# Reading an antibody interface with an LtfC/p132/Gp6 beta-sandwich protein

The target is an LtfC/p132/Gp6 beta-sandwich domain-containing protein from Nocardiaceae, possibly just one domain of it. The site takes in a loop near the N-terminus, several strands and their neighbouring loops.

Target sequence: MKSYGLGWSPHRNHINLYTGADWILERTNPDGIFPPGTSIEIKWENGQTWPGSIDGDTVSWRVESATVALVPDQTEFTIWVRYPNAETSTTDDYPWIIGAARYQK

The binder is an antibody Fv of 234 residues, with heavy and light chains each numbered sequentially.

Starting sequence: VH: QVQLVQSGAEVKKPGASVKVSCKGSGYTFIYTDMHWVRQAPGQRLEWIGEIDPEDGETKYNQKFKGRVTLTVDISASTAYMELSSLRSEDTAVYYCARSPPPDGPGPNGVIWGQGTLVTVSS VL: DVVMTQSPLSLPVTPGEPASISCRSSQSLDYSDGDRYLNWYLQKPGQSPQLLIYGHSNRASGVPDRFSGSGSGTDFTLKISRVEAEDVGVYYCMQDSEDTYTFGQGTKVEIK

Folding the sequences together gives this model.
């Protein structure tokens, strides 16, 4: 596991998918509640986007199997975290997790 | 709100020791490493060392090895840096800074304390 | 030890003009995972250091888009496209490619 030290970089991982299965994931912010107005989504290189649901310090996904099926094996993704920036009336966007789909047998 | 709050300024004589505290709040203390960095007047930032609060494992800049001890009190969510055999060139602002947590969402996970001025004078 | 060398060490600027700061490492900062562990910090007068750029080119939260980082191997650059008065302070490059962490000498940016 790479140490961040006093810098940062995206966490590299896979999203494990199963043919015919729904995909369910929950991730917790170790620093507590996400700031109001934060959005989190999985952006696939093939154009699919899976928006996350934020509740307090937790983001979760429930993606139906028909939607999962639109993502081929080895498709690359980024999980984007978009923090509101009131000064610019835009968002600060960060690649939280990057990697590829990995279909399990 | 994630925050690191350090103890107040210190004035020490050469040869003494100083112990600076750094209290973390708003996050789970054992999930991230704590670093110590100093800055003498007009000088660059200088990394002193780091401690993993979960198991107490330390790494030190060799320049300070033998004079610096990093410790934690997990129940108080507080890290300590003790520097012994102080010399006038140890006069500096001492910062604690925590690493981003594993799986943390973005670069805003790097948090610095406000700094503690340590003055070593005769 | 990885030695970080910045140039220039002092950079007086006129507001609205561009600025550029160089950082050179004594060893390559390119890693097998494709990431480069070169960060830029800004220390404004009287403040703690703040992370400005991570991964050599990515802006930290709240950092305006006039700041950009680039580089690879041993040579890295921070650019400010249009300097503003609030940009004064000391800029440090920092590496975390080993089990130690090293800062450059700092570049003091000030309004002339």
């Amino acid at each position: 596991m790479k140490s961040y030290g006093l810098g940062w970089s995206p966490h590299r991982n896979h999203i494990n998918l199963y043919t015919g299965a729904d995909w369910i994931l929950e991730r917790t912010n170790p620093d507590g509640i996400f700031p109001p107005g934060t959005s989190i989504e999985i952006k696939w290189e093939n154009g699919q986007t899976w928006p996350g649901s934020i509740d307090g310090d937790t983001v979760s996904w429930r993606v139906e199997s028909a939607t999962v099926a639109l993502v081929p094996d080895q498709t690359e993704f980024t999980i984007w975290v978009r923090y509101p920036n009131a000064e610019t009336s835009t968002t600060d966007d960060y690649p939280w997790i990057i990697g590829a789909a990995r279909y399990q047998k | 709100q994630v925050q690191l709050v350090q103890s107040g300024a210190e004035v020490k004589k050469p040869g003494a020791s100083v112990k600076v505290s750094c209290k973390g709040s708003g996050y789970t203390f054992i999930y991230t490493d704590m670093h110590w960095v100093r800055q003498a007047p007009g000088q660059r930032l200088e990394w002193i060392g780091e401690i993993d609060p979960e198991d107490g494992e330390t790494k030190y800049n060799q320049k300070f090895k033998g004079r610096v001890t990093l410790t934690v009190d997990i129940s108080a969510s507080t890290a300590y840096m003790e520097l012994s055999s102080l010399r006038s060139e140890d006069t500096a602002v001492y910062y604690c800074a925590r690493s981003p947590p594993p799986d943390g969402p973005g670069p805003n996970g790097v948090i610095w304390g406000q700094g503690t001025l340590v003055t070593v004078s005769s | 030890d990885v030695v970080m060398t910045q140039s220039p060490l002092s950079l007086p600027v006129t507001p609205g003009e561009p600025a550029s700061i160089s950082c050179r490492s004594s060893q390559s900062l390119d890693y097998s995972d494709g990431d480069r562990y070169l960060n830029w910090y800004l220390q404004k007068p009287g403040q703690s250091p703040q992370l400005l750029i991570y991964g050599h080119s990515n802006r930290a939260s709240g950092v305006p888009d006039r700041f950009s980082g680039s580089g690879s191997g041993t040579d890295f650059t921070l650019k400010i496209s249009r300097v503003e008065a609030e940009d004064v302070g000391v800029y440090y490059c920092m590496q975390d490619s080993e089990d130690t962490y090293t800062f450059g000498q700092g570049t003091k940016v000030e309004i002339k």

Every structure and binding effect described here comes from computation, and none from measurement. Each design is compared with the working design, meaning the best so far. At first that is the starting sequence, which cannot be placed reliably on the target.

## 1. Heavy Asn108 to Leu

Q: Is heavy Asn108 to Leu predicted to improve on the working design?

A: No, it is a step backward. The mutation trades a polar amide in CDR-H3 for a hydrophobic side chain of similar size. Neither version has a dependable pose, so contacts cannot tell us why.

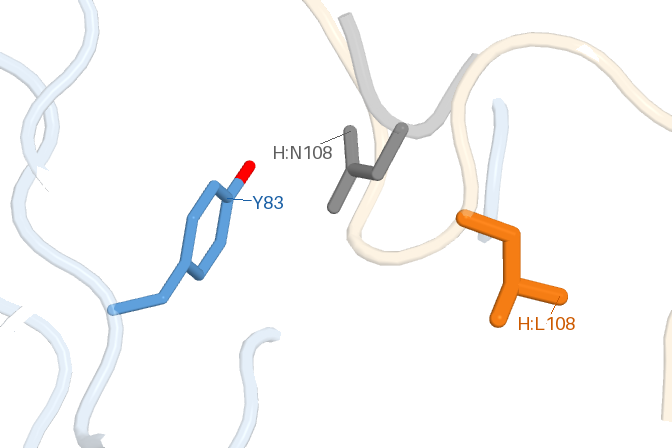
Heavy Asn108 to Leu near target Tyr83, with the old side chain gray, the new one orange and target residues blue. Dashes in these pictures mark polar contacts in a single prediction; the text follows the consensus of the predictions, so the two can differ.

## 2. Heavy Gly104 to Glu, light Asp33 to Tyr

Q: What do you predict for target engagement with heavy Gly104 to Glu and light Asp33 to Tyr?

A: Probably weaker engagement. CDR-H3 gains a negative charge, while CDR-L1 exchanges one for an aromatic ring. The placement stays uncertain, and we cannot separate the two effects.

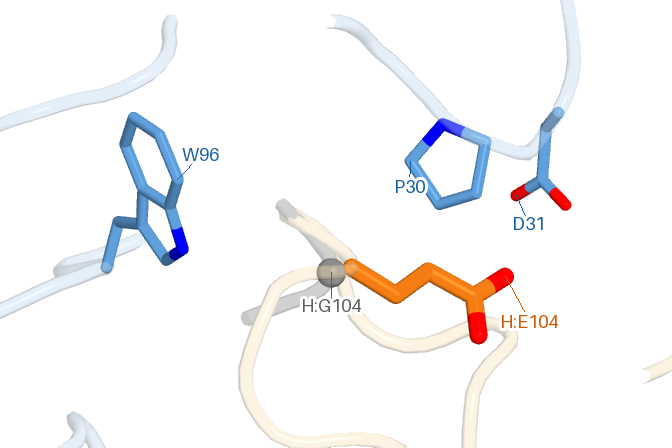
Heavy Gly104 to Glu, with target Pro30, Asp31 and Trp96.

## 3. Heavy Pro105 to Lys, light Gly55 to Ile

Q: Do heavy Pro105 to Lys and light Gly55 to Ile leave predicted binding better or worse?

A: Worse. A flexible, charged side chain replaces a rigid ring in CDR-H3, and CDR-L2 gains bulk. Either could alter loop shape, but there is no trustworthy interface to inspect.

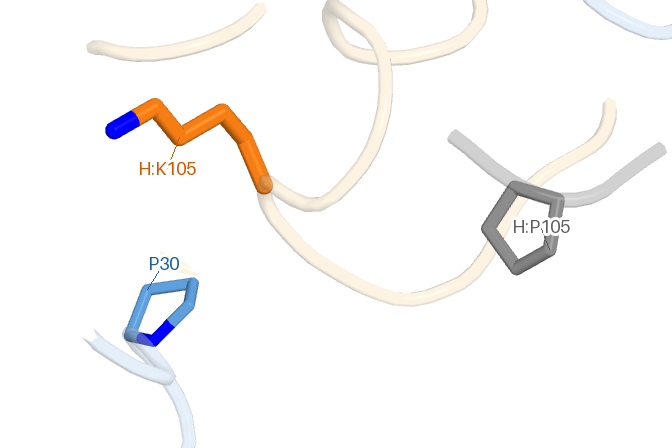
Heavy Pro105 to Lys near target Pro30, with the old binder laid onto the new pose.

## 4. Heavy Tyr27 to Leu

Q: Should we expect heavy Tyr27 to Leu to be an improvement?

A: No, it is a predicted step backward. This CDR-H1 position stays hydrophobic but loses its ring and hydroxyl. The pose remains too doubtful to supply a reason.

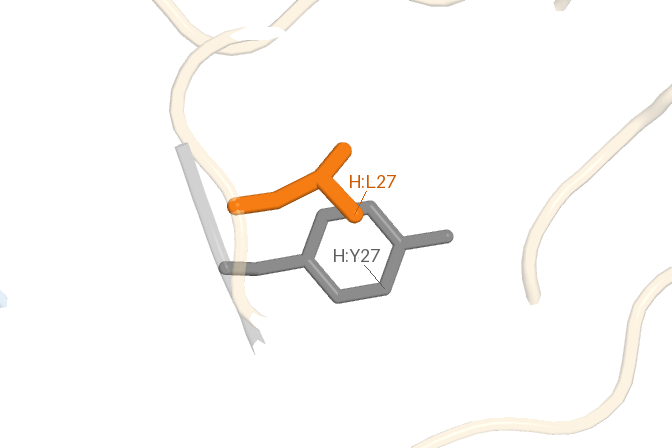
Heavy Tyr27 to Leu, overlaid in the new pose, with no target residue close enough to draw.

## 5. Heavy Tyr27 to His

Q: What is the predicted consequence of heavy Tyr27 to His for engagement?

A: Probably weaker engagement. Histidine offers a smaller, more polar ring, so aromatic character alone seems insufficient here. There are still no reliable contacts, and the starting sequence remains the working design.

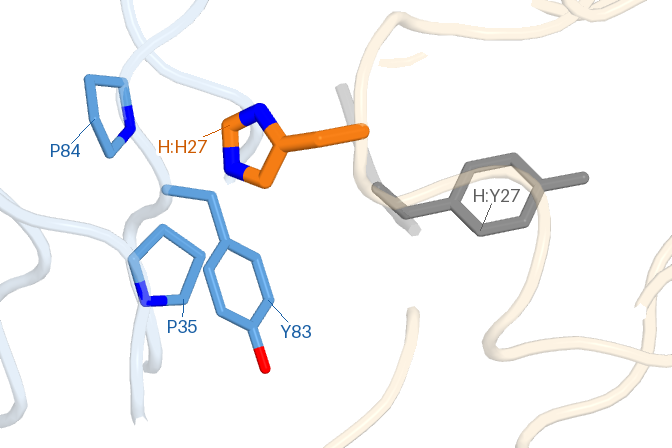
Heavy Tyr27 to His, overlaid in the new pose, with target Pro35, Tyr83 and Pro84.

## 6. Light Asp35 to Tyr, light Tyr101 to Leu

Q: Is modelled binding better or worse with light Asp35 to Tyr and light Tyr101 to Leu?

A: Better, and a credible pose now appears. In CDR-L1, light Tyr35 hydrogen-bonds to the backbone of target Trp8 and rests against target Ser9 and Pro10. In CDR-L3, light Leu101 meets target Gly5 and Leu6.

This uncharged stretch of the target plausibly suits a ring and a compact hydrophobic side chain. Neither mutation is tested alone, and both enter the working design.

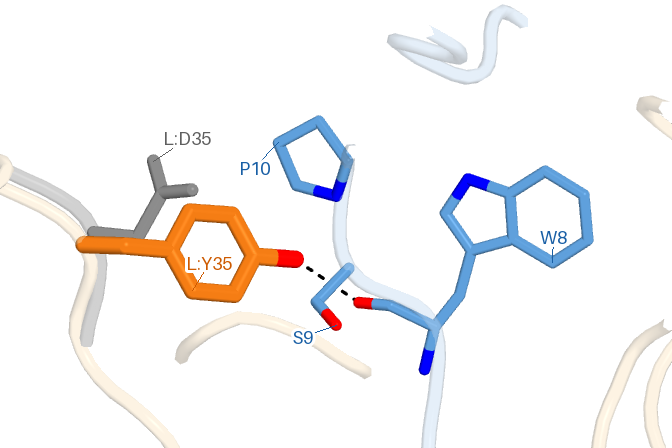
Light Asp35 to Tyr, overlaid in the new pose, with target Trp8, Ser9 and Pro10.

## 7. Light Tyr54 to Trp

Q: Is light Tyr54 to Trp predicted to improve on the working design?

A: No, the two are roughly equal. This framework tyrosine lies against target Trp8 and Tyr94 and hydrogen-bonds to the backbone of target Asp93. Tryptophan gives up that bond but also reaches target Ser9, Pro10 and Pro95, while heavy-chain contacts are both gained and lost. The changes apparently cancel, and tyrosine stays.

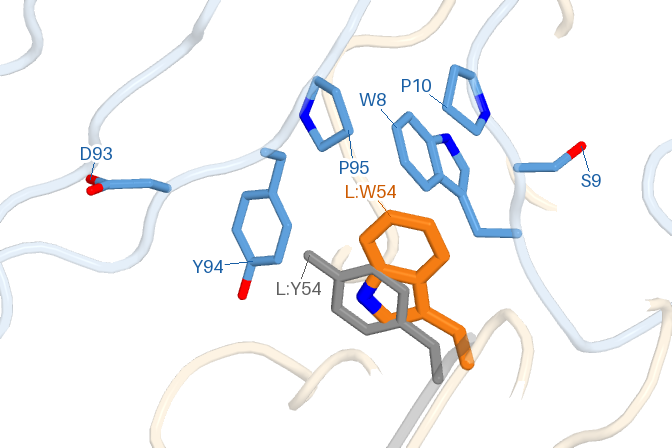
Light Tyr54 to Trp, with target Trp8, Ser9, Pro10, Asp93, Tyr94 and Pro95.

## 8. Heavy Asp103 to Phe, heavy Gly106 to Ser

Q: What do you predict for engagement with heavy Asp103 to Phe and heavy Gly106 to Ser, both in CDR-H3?

A: Probably stronger engagement. Heavy Asp103 only grazes target His11, Arg27 and Trp96. Phenylalanine lies along target Arg27 through Pro30, nestles among target Phe34, Ile40, Val59, Val81 and Trp96, and hydrogen-bonds through its backbone to target Tyr83. Such a hydrophobic pocket should suit a nonpolar ring better than a carboxylate, which is costly to take out of water.

Heavy Ser106 keeps glycine's backbone bond to target Tyr83 and adds contact with target Tyr94. Elsewhere, heavy His35 gains a bond to the backbone of target Tyr4, and light Ser61 leaves target Asp92. The gain belongs to the pair, and both mutations are carried forward.

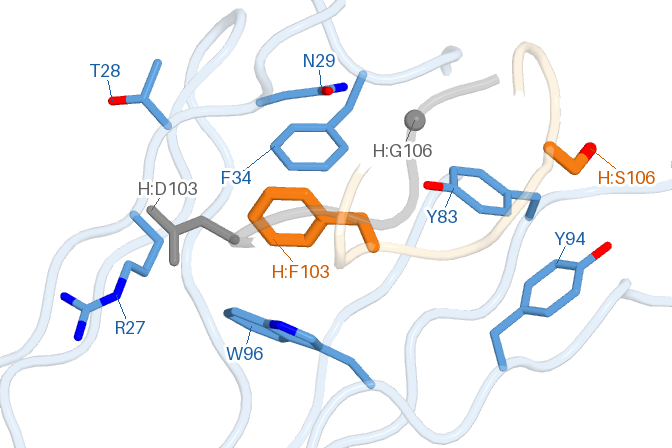
Heavy Asp103 to Phe and Gly106 to Ser, overlaid in the new pose, with target residues including Arg27, Phe34, Tyr83, Tyr94 and Trp96.

## 9. Heavy Ser106 to Asp, light Asp33 to Lys

Q: Do heavy Ser106 to Asp and light Asp33 to Lys make computed binding better or worse?

A: Far worse. In the working design, heavy Ser106 contacts target Tyr83 and Tyr94, and light Asp33 sits against target Arg12, bonding to it through the backbone. The mutant can no longer be placed with confidence. Lysine may repel the arginine, or aspartate may sit poorly beside the rings, but we cannot tell which matters.

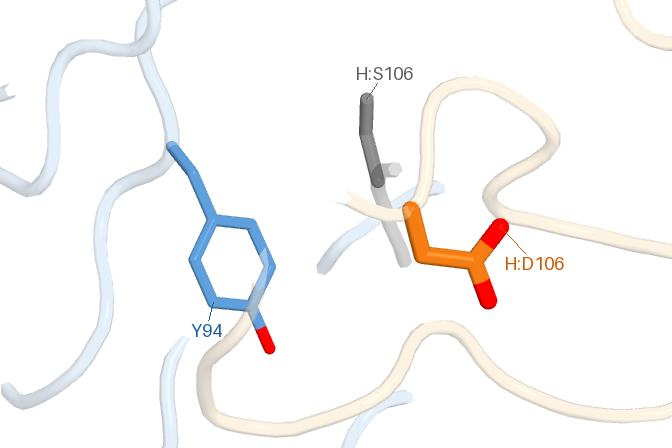
Heavy Ser106 to Asp, with target Tyr94.

## 10. Heavy Phe103 to Ile, light Tyr35 to Asp

Q: Are heavy Phe103 to Ile and light Tyr35 to Asp together a predicted improvement?

A: No, a step backward. Isoleucine merely brushes target Arg27, Pro30 and Trp96, where phenylalanine reaches into the pocket. Light Asp35 makes a backbone bond to target Ser9 but loses tyrosine's packing and its bond to target Trp8. The pose also shifts. Losing both rings probably costs buried surface, though their shares are unknown.

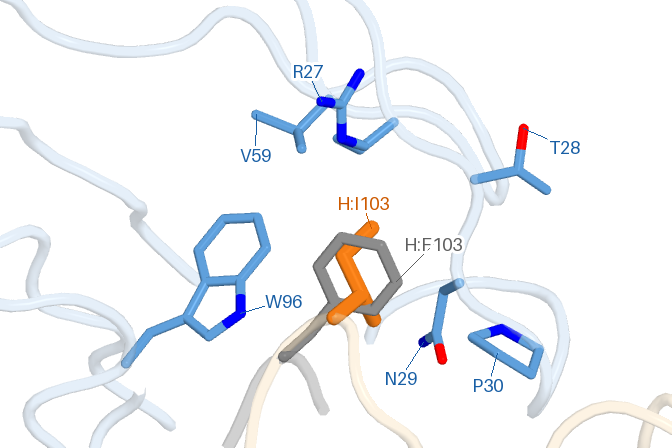
Heavy Phe103 to Ile, overlaid in the new pose, with target Arg27 through Pro30, Val59 and Trp96.

## 11. Heavy Pro105 to Ser, light Asp33 to Tyr

Q: How is engagement expected to respond to heavy Pro105 to Ser and light Asp33 to Tyr?

A: It is probably much weaker. Heavy Pro105 fits against target Trp8 and Tyr94, whereas serine only skims target Trp8 and Tyr83. Light residue 33 leaves target Arg12 for Glu45, Glu76 and Phe77 as the pose shifts, and heavy His35 and Ser99 lose their bonds to the backbone of target Tyr4. The new contacts apparently fail to repay the old ones.

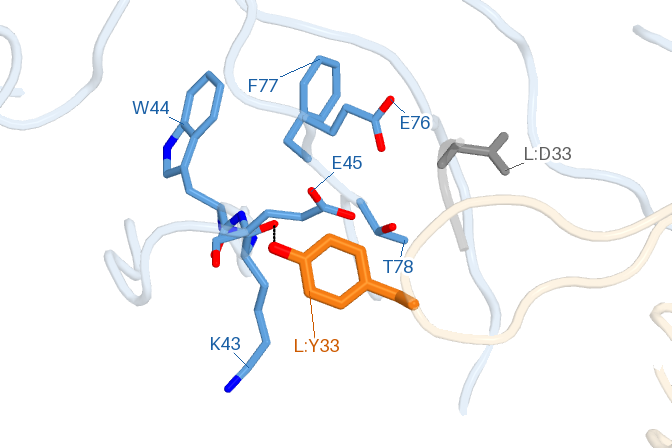
Light Asp33 to Tyr, overlaid in the new pose, with target residues including Glu45, Glu76 and Phe77.

## 12. Light Tyr54 to His

Q: Does light Tyr54 to His leave predicted binding better or worse?

A: Far worse. The local contacts do not explain it, since histidine keeps target Trp8 and adds Tyr94. Farther away, heavy Tyr27 loses target Asp31, and heavy Thr28 loses its packing and backbone bond with target Pro30, although other contacts form. Given the earlier tolerance of tryptophan, a larger, less polar ring may help seat the whole Fv.

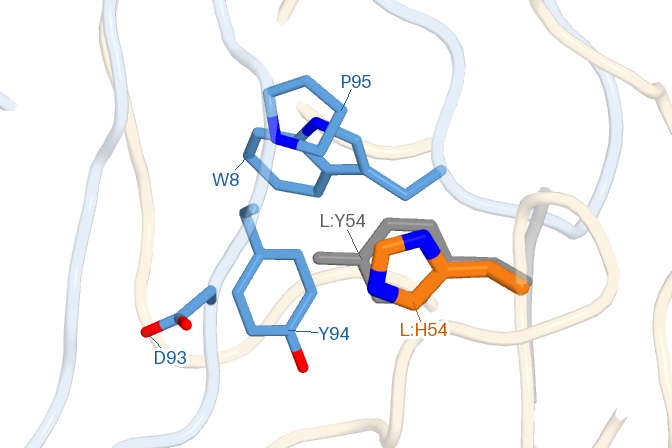
Light Tyr54 to His, overlaid in the new pose, with target Trp8, Asp93, Tyr94 and Pro95.

## 13. Heavy Tyr27 to Val

Q: Is heavy Tyr27 to Val predicted to improve on the working design?

A: No, it is a step backward. Tyrosine leans on target Asp31, while valine scarcely reaches that residue or Pro30. Heavy Thr28 and Tyr31 also lose their packing against target Pro30. Since leucine and histidine fall short too, tyrosine's longer reach may help support CDR-H1.

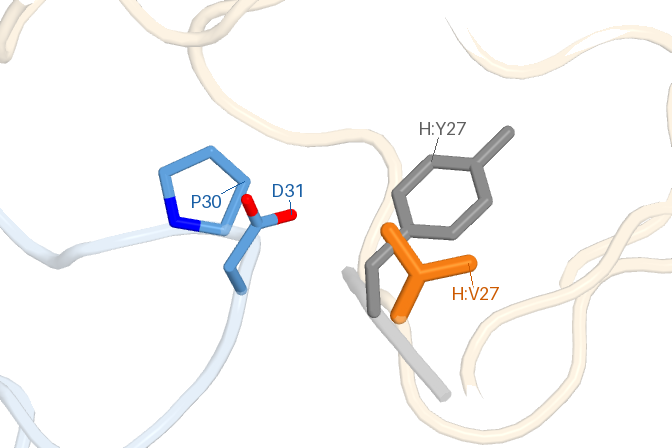
Heavy Tyr27 to Val, with target Pro30 and Asp31.

## 14. Heavy Thr28 to Tyr

Q: What do you predict heavy Thr28 to Tyr does to engagement?

A: It probably strengthens it. This CDR-H1 residue keeps its packing and backbone-to-backbone bond with target Pro30. Tyrosine extends to target Thr28, Gly32 and Asp57 and hydrogen-bonds to that aspartate. A broad ring with a polar tip seems to suit this surface, outweighing lost contacts between heavy Lys59 and target Ser3 and between heavy Phe103 and target Arg27. The mutation joins the working design.

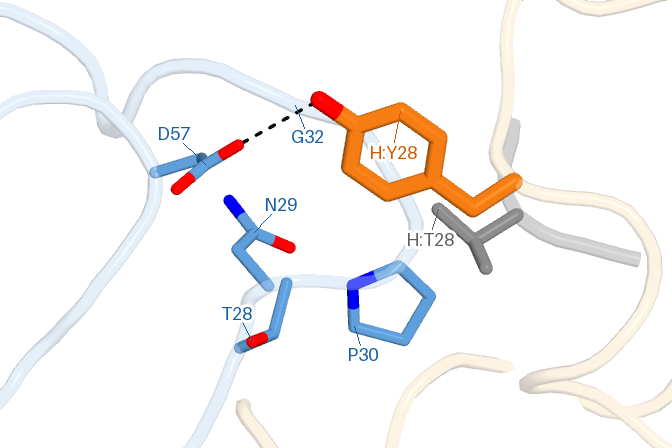
Heavy Thr28 to Tyr, with target Thr28, Asn29, Pro30, Gly32 and Asp57.

## 15. Heavy Pro105 to Asp

Q: Is modelled binding better or worse with heavy Pro105 to Asp?

A: Worse. Proline touches both target Trp8 and Tyr94, and aspartate retains only Tyr94. Proline rings often stack well on aromatic faces, and a carboxylate is probably a poor substitute.

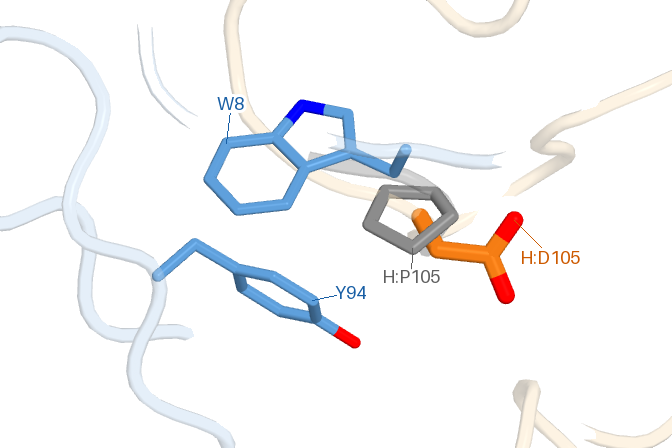
Heavy Pro105 to Asp, with target Trp8 and Tyr94.

## 16. Heavy Pro105 to Val

Q: Should we expect heavy Pro105 to Val to be an improvement?

A: No, it is a large predicted step backward. Valine contacts target Val81 and Trp96 in place of Trp8 and Tyr94, and heavy Pro101 loses its backbone bond to target Trp8. Hydrophobicity alone seems insufficient. Every design that replaces this proline fares worse, which suggests that its constrained backbone helps shape CDR-H3.

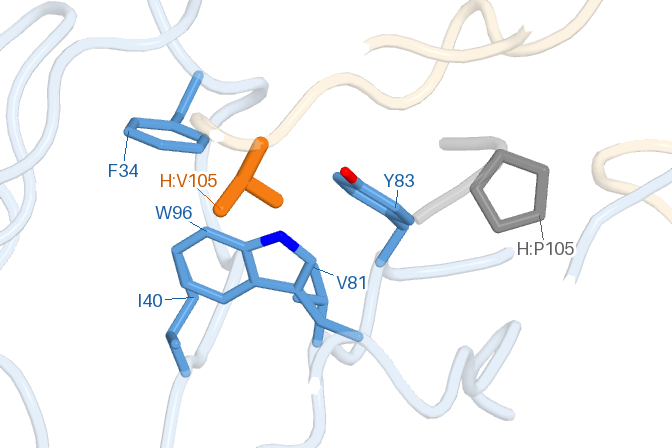
Heavy Pro105 to Val, overlaid in the new pose, with target Phe34, Ile40, Val81, Tyr83 and Trp96.

## What this target wants from a binder

Design 14 is the best overall, carrying heavy Tyr28, Phe103 and Ser106 with light Tyr35 and Leu101. Its predicted binding is far better than that of the start, with moderate confidence in the modelled interface.

Final sequence: VH: QVQLVQSGAEVKKPGASVKVSCKGSGYYFIYTDMHWVRQAPGQRLEWIGEIDPEDGETKYNQKFKGRVTLTVDISASTAYMELSSLRSEDTAVYYCARSPPPFGPSPNGVIWGQGTLVTVSS VL: DVVMTQSPLSLPVTPGEPASISCRSSQSLDYSDGYRYLNWYLQKPGQSPQLLIYGHSNRASGVPDRFSGSGSGTDFTLKISRVEAEDVGVYYCMQDSEDTLTFGQGTKVEIK

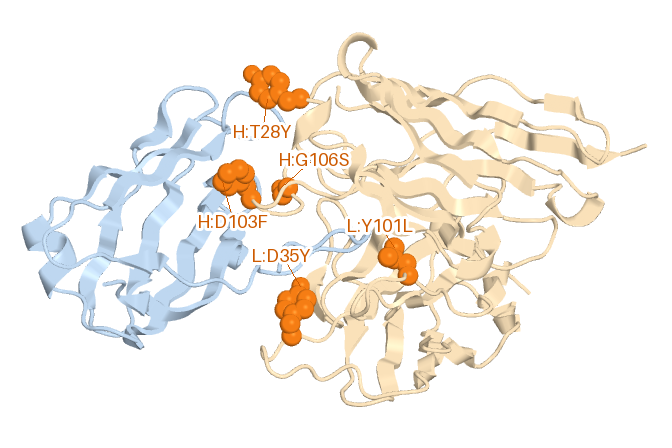
The whole final complex, with the target pale blue, the binder pale orange and side chains that differ from the start as orange spheres.

In CDR-H3, the predictions favor an aromatic ring at heavy 103 for the target's hydrophobic pocket, proline at heavy 105 against target Trp8 and Tyr94, and a small, neutral serine at heavy 106. In CDR-H1, they favor tyrosine at heavy 27, beside target Asp31, and at heavy 28, spanning target Pro30 and Asp57. Heavy Arg98, which is never varied, adds a salt bridge to target Asp31.

Along the target's N-terminal loop, they favor tyrosine at light 35, leucine at light 101 and a large aromatic ring at light 54. Target Leu6 is surrounded by light Leu101, Tyr41 and Met94 and heavy His35, Ala97, Val110 and Trp112, while light Asp33 sits beside target Arg12. The preferences at heavy 103 and 106 and light 33, 35 and 101 rest on paired mutations, so they are less certain.

The predictions argue against replacing heavy Pro105 or shrinking heavy Tyr27 or light Tyr54. More tentatively, they disfavor aspartate at heavy 103, heavy 106 or light 35, and lysine or tyrosine at light 33.